The target was a carrier domain-containing protein, possibly a single domain of it, with the sequence: MTLHPMVPEWLGPAEWDEAEDATGVTAPTPAELAAADPAARAALVEEYLRHEVAGILRTDPERVDPASPLTVVGIGSRTGVELQRRVHGAIGVELDLRTVLGAASITGLAAHTAESVAGVITASAARG

The starting binder was a 125-residue nanobody, numbered here sequentially along its chain: QVQLQESGGGLVQAGGSLRLSCAASGRSFLRLTIGWFRKAPGKEREFVAAIIVISGTTYYADSVKGRFAFSRDNAKNTVYLQMNSLKPEDTAVYYCVATPLKDFDFPDESEYDYWGQGTQVTVSS

This is the structural model for those sequences.
């Protein structure tokens, strides 16, 4: 093959290998979030939130229905604070506890969180 | 570890359309490049198309440009290949393929780590 179709240089193998190796509770990396289009960014955050919720509740991610309200899934005040802490530590977004406990679904919370991620990525790039 | 499940093959008249589906099982769907190769009897396997799932960027072989188009359903971990204006020359077994994101030559089949079982597409005149 003499033709060489190109992927963007910023998609270096080392960064993607590291993201691929994240297990159990997989936070999206800054490189992944920057590369993602809006739909993929929301989907990455949803997958992450689903895994965190599953971890907090000590259940399988597949059993966590992303369409159910977080309180119906089993997140309350104590576990909601834990979710806040994990999300802030992993991706830098500060979620309001009322937003977490009032979310109609993990899907909706993920979309809200993904919008906040855009601001965090922009602020981080401006400082660096 | 990624498992790929193809569907949507079948028999269609020339000029018709089919939509192939490729569902990826695993937590890495958005972190994949997913593509299609096809194998016709008596011919070598050839590249058809690829999509970088995380960005939605697509790449097509010259023989299918303008006729084939990708779409994604991220909630179902599935990509679709819409195949329009089908010709008898498109008759082949179509394999969904995938690999982690990397800088590579999309038509090079040796770069793809995961292969589906194949789905038959037959285009009659």
């Amino acid at each position: 093959m003499t033709l060489h179709p190109m992927v963007p240089e910023w998609l270096g193998p080392a960064e993607w290998d590291e993201a691929e190796d994240a297990t159990g509770v997989t936070a999206p990396t800054p490189a992944e979030l920057a590369a993602a289009d809006p739909a993929a960014r929301a989907a990455l955050v949803e997958e992450y939130l689903r895994h965190e919720v599953a971890g907090i509740l000590r259940t399988d991610p597949e059993r966590v229905d992303p369409a159910s309200p977080l309180t119906v899934v089993g997140i309350g005040s104590r576990t909601g604070v834990e979710l806040q802490r994990r999300v802030h530590g992993a991706i830098g977004v500060e979620l309001d506890l009322r937003t977490v406990l009032g979310a109609a679904s993990i899907t909706g919370l993920a979309a809200h969180t993904a919008e906040s991620v855009a601001g965090v990525i922009t602020a981080s790039a401006a400082r660096g | 570890q990624v498992q790929l499940q193809e569907s949507g093959g079948g028999l269609v008249q020339a000029g018709g359309s089919l939509r192939l589906s490729c569902a990826a099982s695993g937590r890495s769907f958005l972190r994949l490049t997913i593509g299609w190769f096809r194998k016709a009897p008596g011919k070598e396997r050839e590249f058809v198309a690829a999509i970088i799932v995380i960005s939605g960027t697509t790449y097509y072989a010259d023989s299918v440009k303008g006729r084939f188009a990708f779409s994604r359903d991220n909630a179902k971990n599935t990509v679709y290949l819409q195949m329009n204006s089908l010709k008898p020359e498109d008759t082949a077994v179509y394999y969904c393929v995938a690999t982690p994101l990397k800088d590579f030559d999309f038509p090079d089949e040796s770069e793809y780590d995961y292969w589906g079982q194949g789905t038959q597409v037959t285009v009659s005149s």

The site in question comprised a target loop running from G24 to T29 and the largely helical stretch after it. It offered exposed backbone, a nonpolar surface made of A31, A35, A36, A40, A43 and L44, and the acidic side chains of D21, E32, D37 and E47. All structures and outcomes described here were predicted by computation, and none was measured in an experiment. The starting nanobody, which served as the current lead at the outset, could not be placed on the target with confidence.

Introduced into the current lead, D to L at position 103 impaired predicted binding. The substitution exchanged a carboxylate in CDR3 for a hydrophobic group of similar size. Neither design had a reliable pose, so no contact could account for the loss.

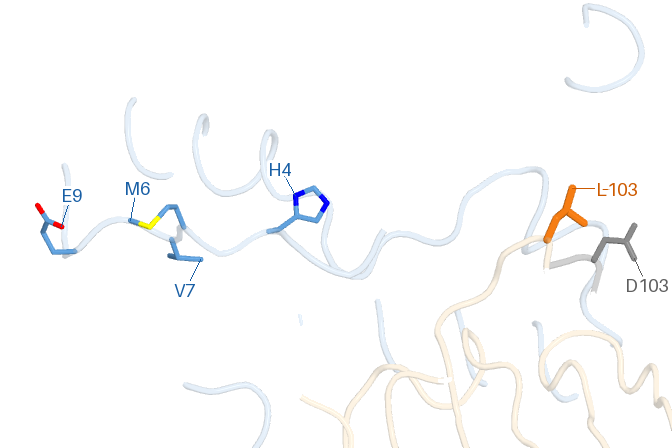
D to L at binder position 103 with target H4, M6, V7 and E9, showing the old side chain in gray, the new one in orange and target residues in blue. These views use one predicted model apiece and draw its polar contacts as dashes; the text counts only contacts that most of the models share.

The next variant carried R to N at position 31, and the computed outcome was a decline. A long cationic side chain in CDR1 became a short neutral amide, but the binding geometry was uncertain both before and after.

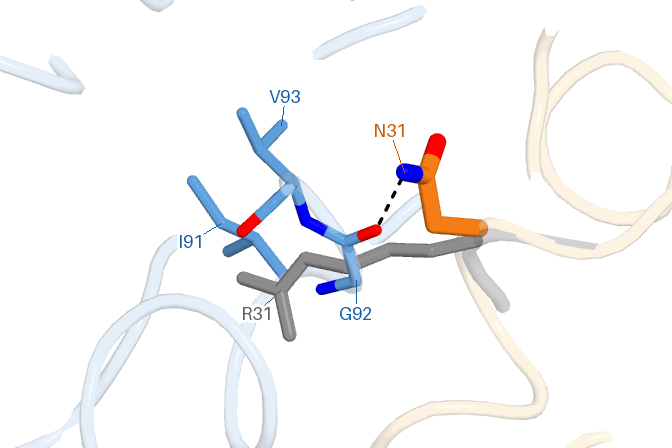
R to N at binder position 31, with the old binder laid onto the new pose beside target I91, G92 and V93.

Together, S to A at position 55 and D to L at position 103 made a binder expected to be inferior to the current lead. Removing a hydroxyl from CDR2 thus failed to rescue the CDR3 leucine, and no trustworthy pose emerged to explain why.

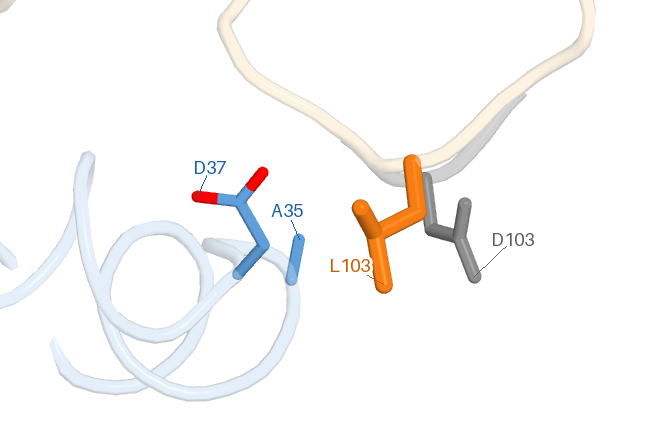
D to L at binder position 103, with the old binder laid onto the new pose beside target A35 and D37.

With the starting sequence still the baseline, R to I at position 31 lowered predicted affinity. A branched hydrocarbon, like the amide before it, was a poor replacement for arginine, although the placement remained too doubtful to assign contacts.

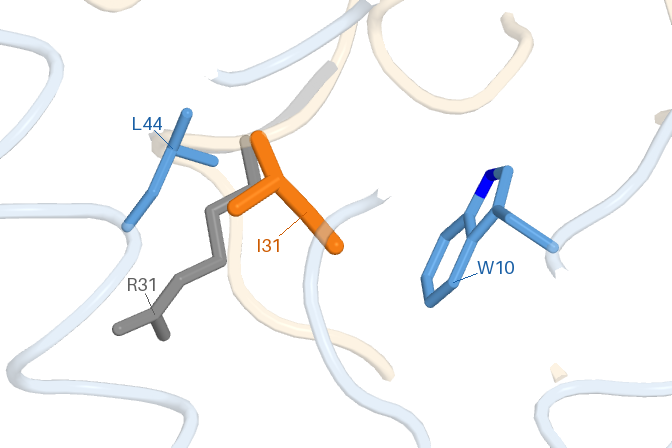
R to I at binder position 31, with the old binder laid onto the new pose beside target W10 and L44.

Swapped into the current lead, F to L at position 106 strengthened predicted binding, and the variant became the new lead. A credible pose now appeared, yet L106 made no lasting contact with the target. The benefit was presumably indirect, perhaps through the way a smaller side chain let CDR3 settle.

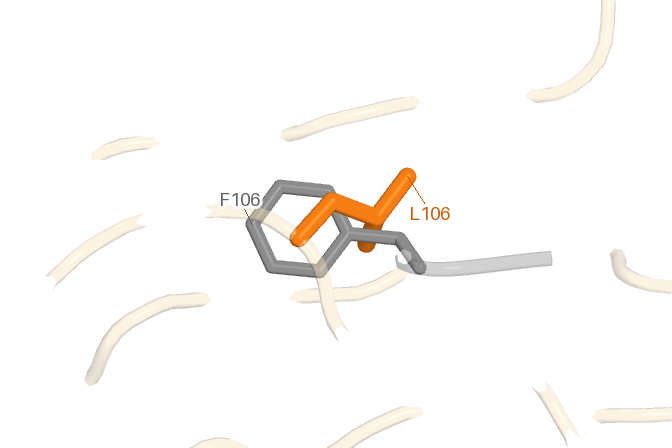
F to L at binder position 106, with the old binder laid onto the new pose and no target residue near enough to draw.

Two substitutions were then made, S to A at position 55 and L to Y at position 106, and modelled binding declined. Binder S55 had only grazed target A35 and D37, while L106 had no steady partner, but the variant lost its defined pose. The return of an aromatic ring at 106 was a plausible cause, given the earlier phenylalanine, though the two effects could not be separated.

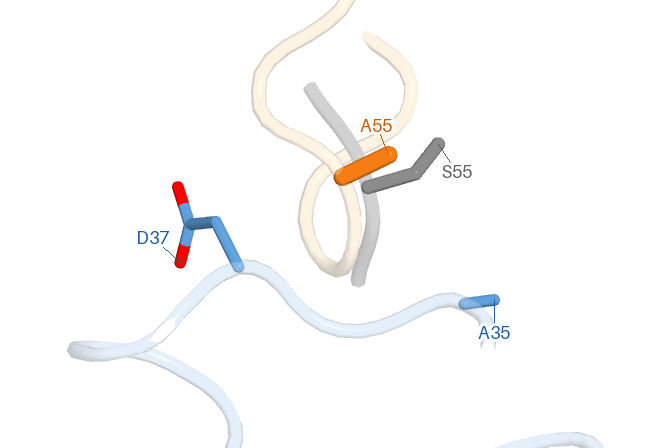
S to A at binder position 55, with target A35 and D37.

In predicted binding, I to P at position 54 left the nanobody inferior to the current lead. This CDR2 isoleucine had rested against target E32, A36 and L44, and its backbone had hydrogen-bonded to that of target D37. With proline, no reliable pose remained. Proline lacks an amide hydrogen and restricts the main chain, either of which could have upset that backbone pairing.

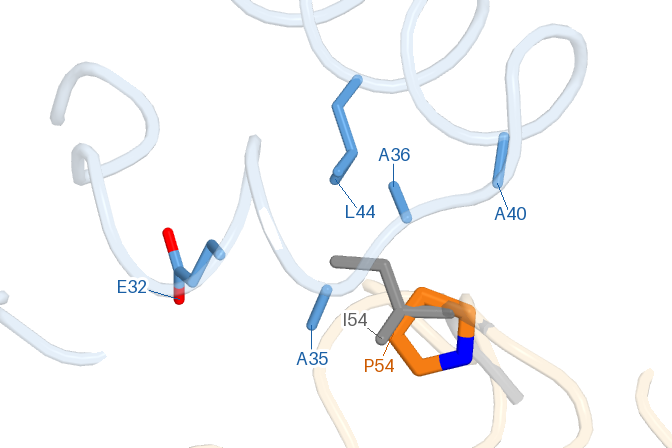
I to P at binder position 54, with target E32, A35, A36, A40 and L44.

Relative to the current lead, R to Q at position 27 kept computed affinity near baseline and was not retained. The CDR1 arginine had lain against target V25, whereas glutamine found no steady partner, and binder I54 also lost touch with target L44. Neither contact appeared essential.

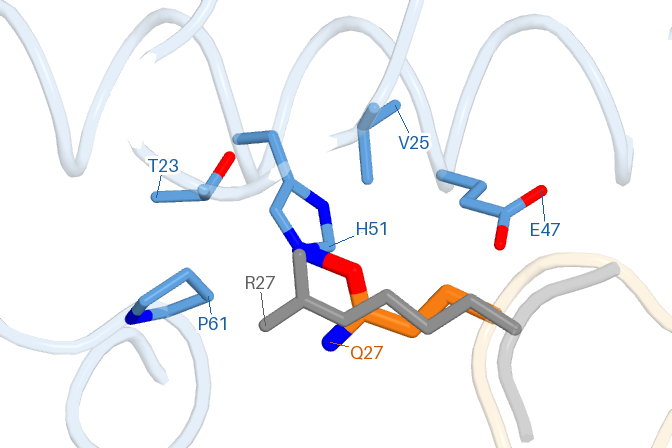
R to Q at binder position 27, with target T23, V25, E47, H51 and P61.

Introduced together, R to Y at position 31 and I to D at position 54 severely impaired predicted binding. Binder R31 had hydrogen-bonded to the backbone of target T26 and A27, formed a salt bridge with E32, and leaned on E32 and L44. The variant could no longer be placed reliably. Tyrosine could not supply the positive charge, and aspartate put a negative one where I54 had met nonpolar surface and target E32. Either substitution, or both, might have caused the loss.

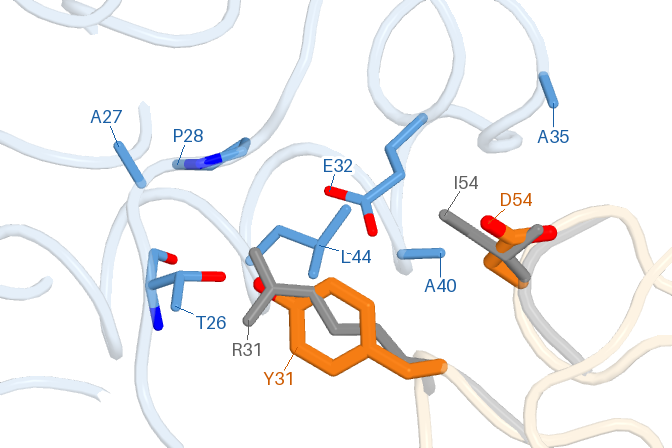
R to Y at binder position 31 and I to D at 54, laid onto the earlier pose with target T26, A27, P28, E32, A35, A40 and L44.

Another variant carried L to F at position 101, and the predicted outcome was an improvement. Leucine at this CDR3 position had made no persistent contact, but phenylalanine lay against target A31, E32 and A35. Its broad ring probably suited a helical face left open by small alanine side chains. Binder I54 also gained contact with target A35, while binder L30 and F104 parted from target L44 and A31, respectively. This variant became the current lead.

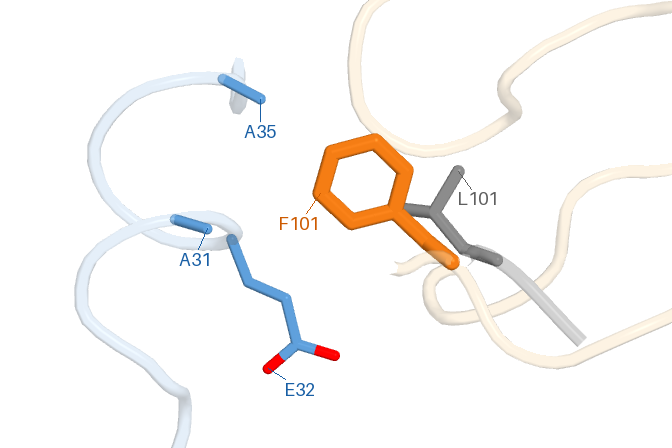
L to F at binder position 101, with target A31, E32 and A35.

The substitution of L to I at position 30 gave a binder expected to be weaker than the current lead. The CDR1 side chain shifted its contact from target A43 to A40. Since the two residues are isomers, the result suggested that shape mattered here as well as hydrophobicity.

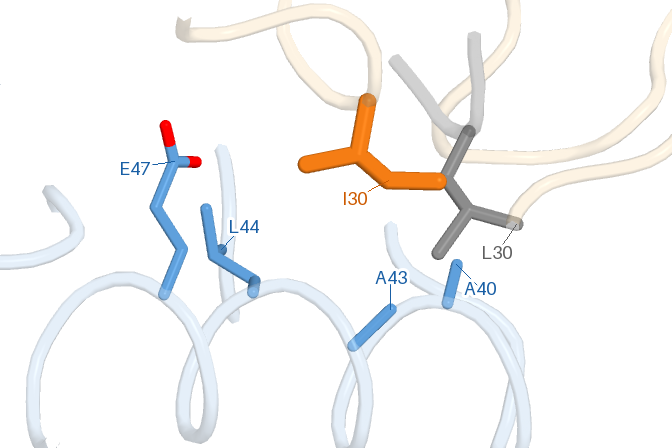
L to I at binder position 30, with target A40, A43, L44 and E47.

Against the same baseline, R to Q at position 31 sharply lowered predicted affinity. In the current lead, arginine hydrogen-bonded to target T26 itself and to the backbone of T26 and A27, paired with E32, and lay along E32 and L44. The glutamine variant had no dependable pose. Its amide can donate hydrogen bonds, but apparently lacked the necessary reach or charge.

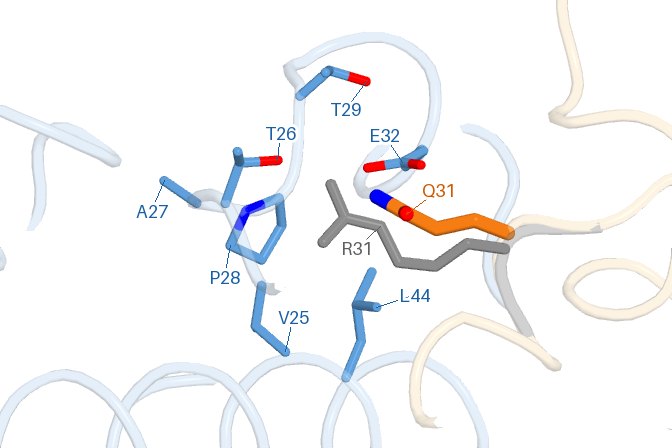
R to Q at binder position 31, laid onto the earlier pose with target V25 to T29, E32 and L44.

Placed in the current lead, R to E at position 31 greatly weakened modelled binding. The arginine network again gave way to an uncertain pose. A carboxylate cannot donate hydrogen bonds to backbone carbonyls, and it would probably have been repelled by target E32.

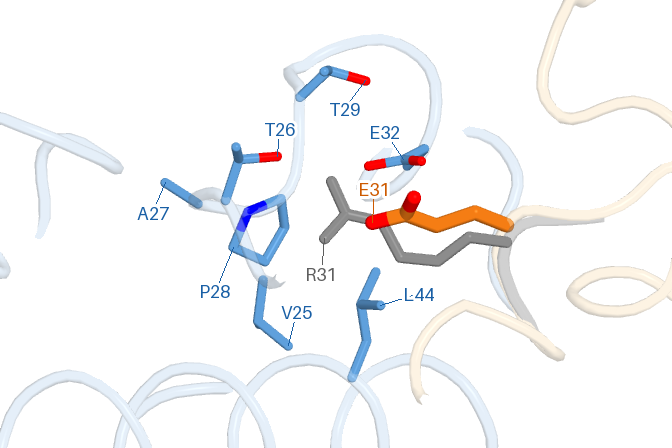
R to E at binder position 31, laid onto the earlier pose with target V25 to T29, E32 and L44.

A further variant combined I to L at position 54 with F to G at position 104, and computed binding improved. Binder L54 kept the backbone hydrogen bond to target D37 and the contacts with E32, A35 and A36, but not that with L44. Glycine gave up the contact that F104 had made with target A35, while neighbouring binder D103 came to rest on target A31. A more flexible CDR3 or a better-fitting CDR2 could have been responsible, as neither substitution was tested alone. Both were carried forward.

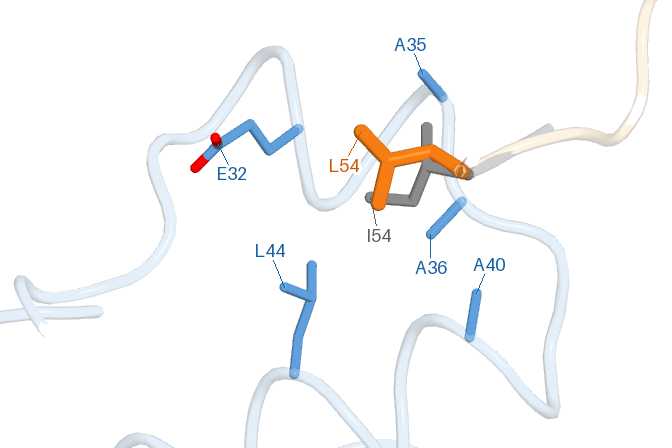
I to L at binder position 54, with target E32, A35, A36, A40 and L44.

Compared with this new lead, R to F at position 31 lowered predicted affinity steeply. Arginine had still engaged target T26, A27, E32 and L44, whereas phenylalanine left the pose unresolved. A ring might have covered L44, but it could replace neither the hydrogen bonds nor the salt bridge, suggesting that bulk alone was insufficient.

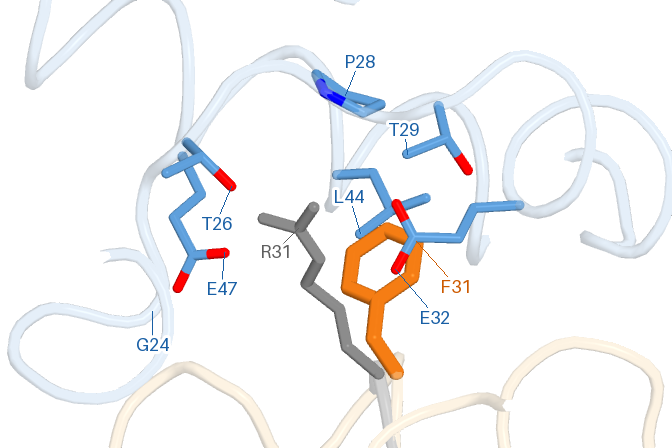
R to F at binder position 31, laid onto the earlier pose with target G24, T26, P28, T29, E32, L44 and E47.

Swapped into the current lead, K to R at position 102 left predicted binding essentially unaltered and was not kept. Neither CDR3 side chain engaged the target consistently, and the charge was conserved, which probably explained the indifference.

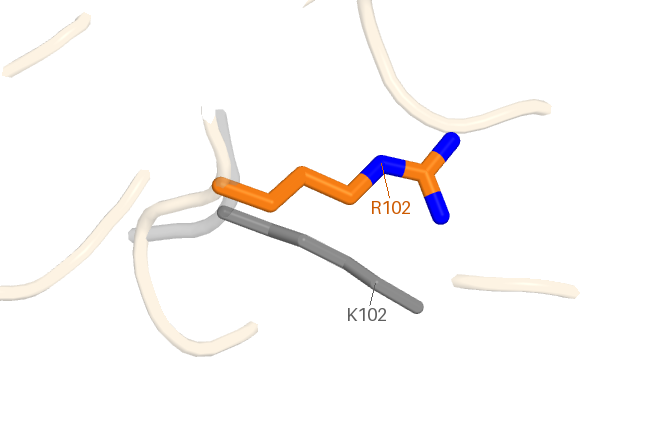
K to R at binder position 102, with no target residue near enough to draw.

The best design overall combined I to L at position 54, L to F at position 101, F to G at position 104 and F to L at position 106. It was predicted to bind far better than the starting nanobody, with moderate confidence in the interface.

Its sequence was: QVQLQESGGGLVQAGGSLRLSCAASGRSFLRLTIGWFRKAPGKEREFVAAIIVLSGTTYYADSVKGRFAFSRDNAKNTVYLQMNSLKPEDTAVYYCVATPFKDGDLPDESEYDYWGQGTQVTVSS

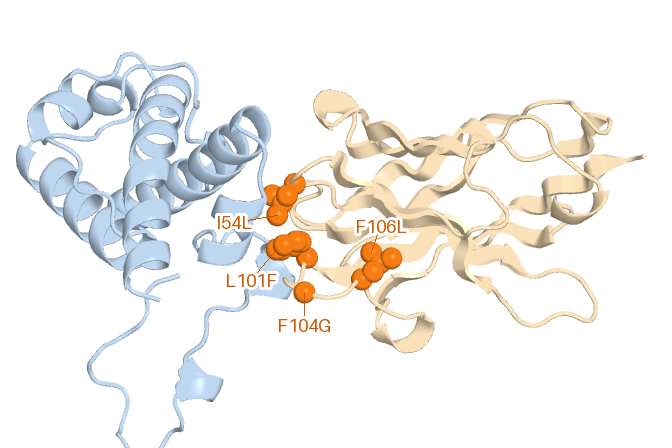
The whole final complex, with the target in pale blue, the binder in pale orange and side chains that differ from the start as orange spheres.

Above all, the predictions favored arginine at binder position 31, where a long cationic hydrogen-bond donor could join the target backbone at T26 and A27 to E32. Around it they favored hydrophobic residues fitted to the alanine-rich surface: leucine at 30 against target A43, phenylalanine at 101 over A31, E32 and A35, and leucine or isoleucine at 54 with its backbone free to pair with D37. Binder S28 hydrogen-bonded to target E47 and framework R72 formed a salt bridge with target D37, although neither binder position was varied. In CDR3, the preferred design kept aspartate at 103, accommodated glycine at 104 and had leucine in place of an aromatic residue at 106. The predictions argued against every replacement tried for R31, isoleucine at 30, proline at 54 and, in the starting background, leucine at 103. Aspartate at 54 was also suspect, though it appeared only alongside another substitution.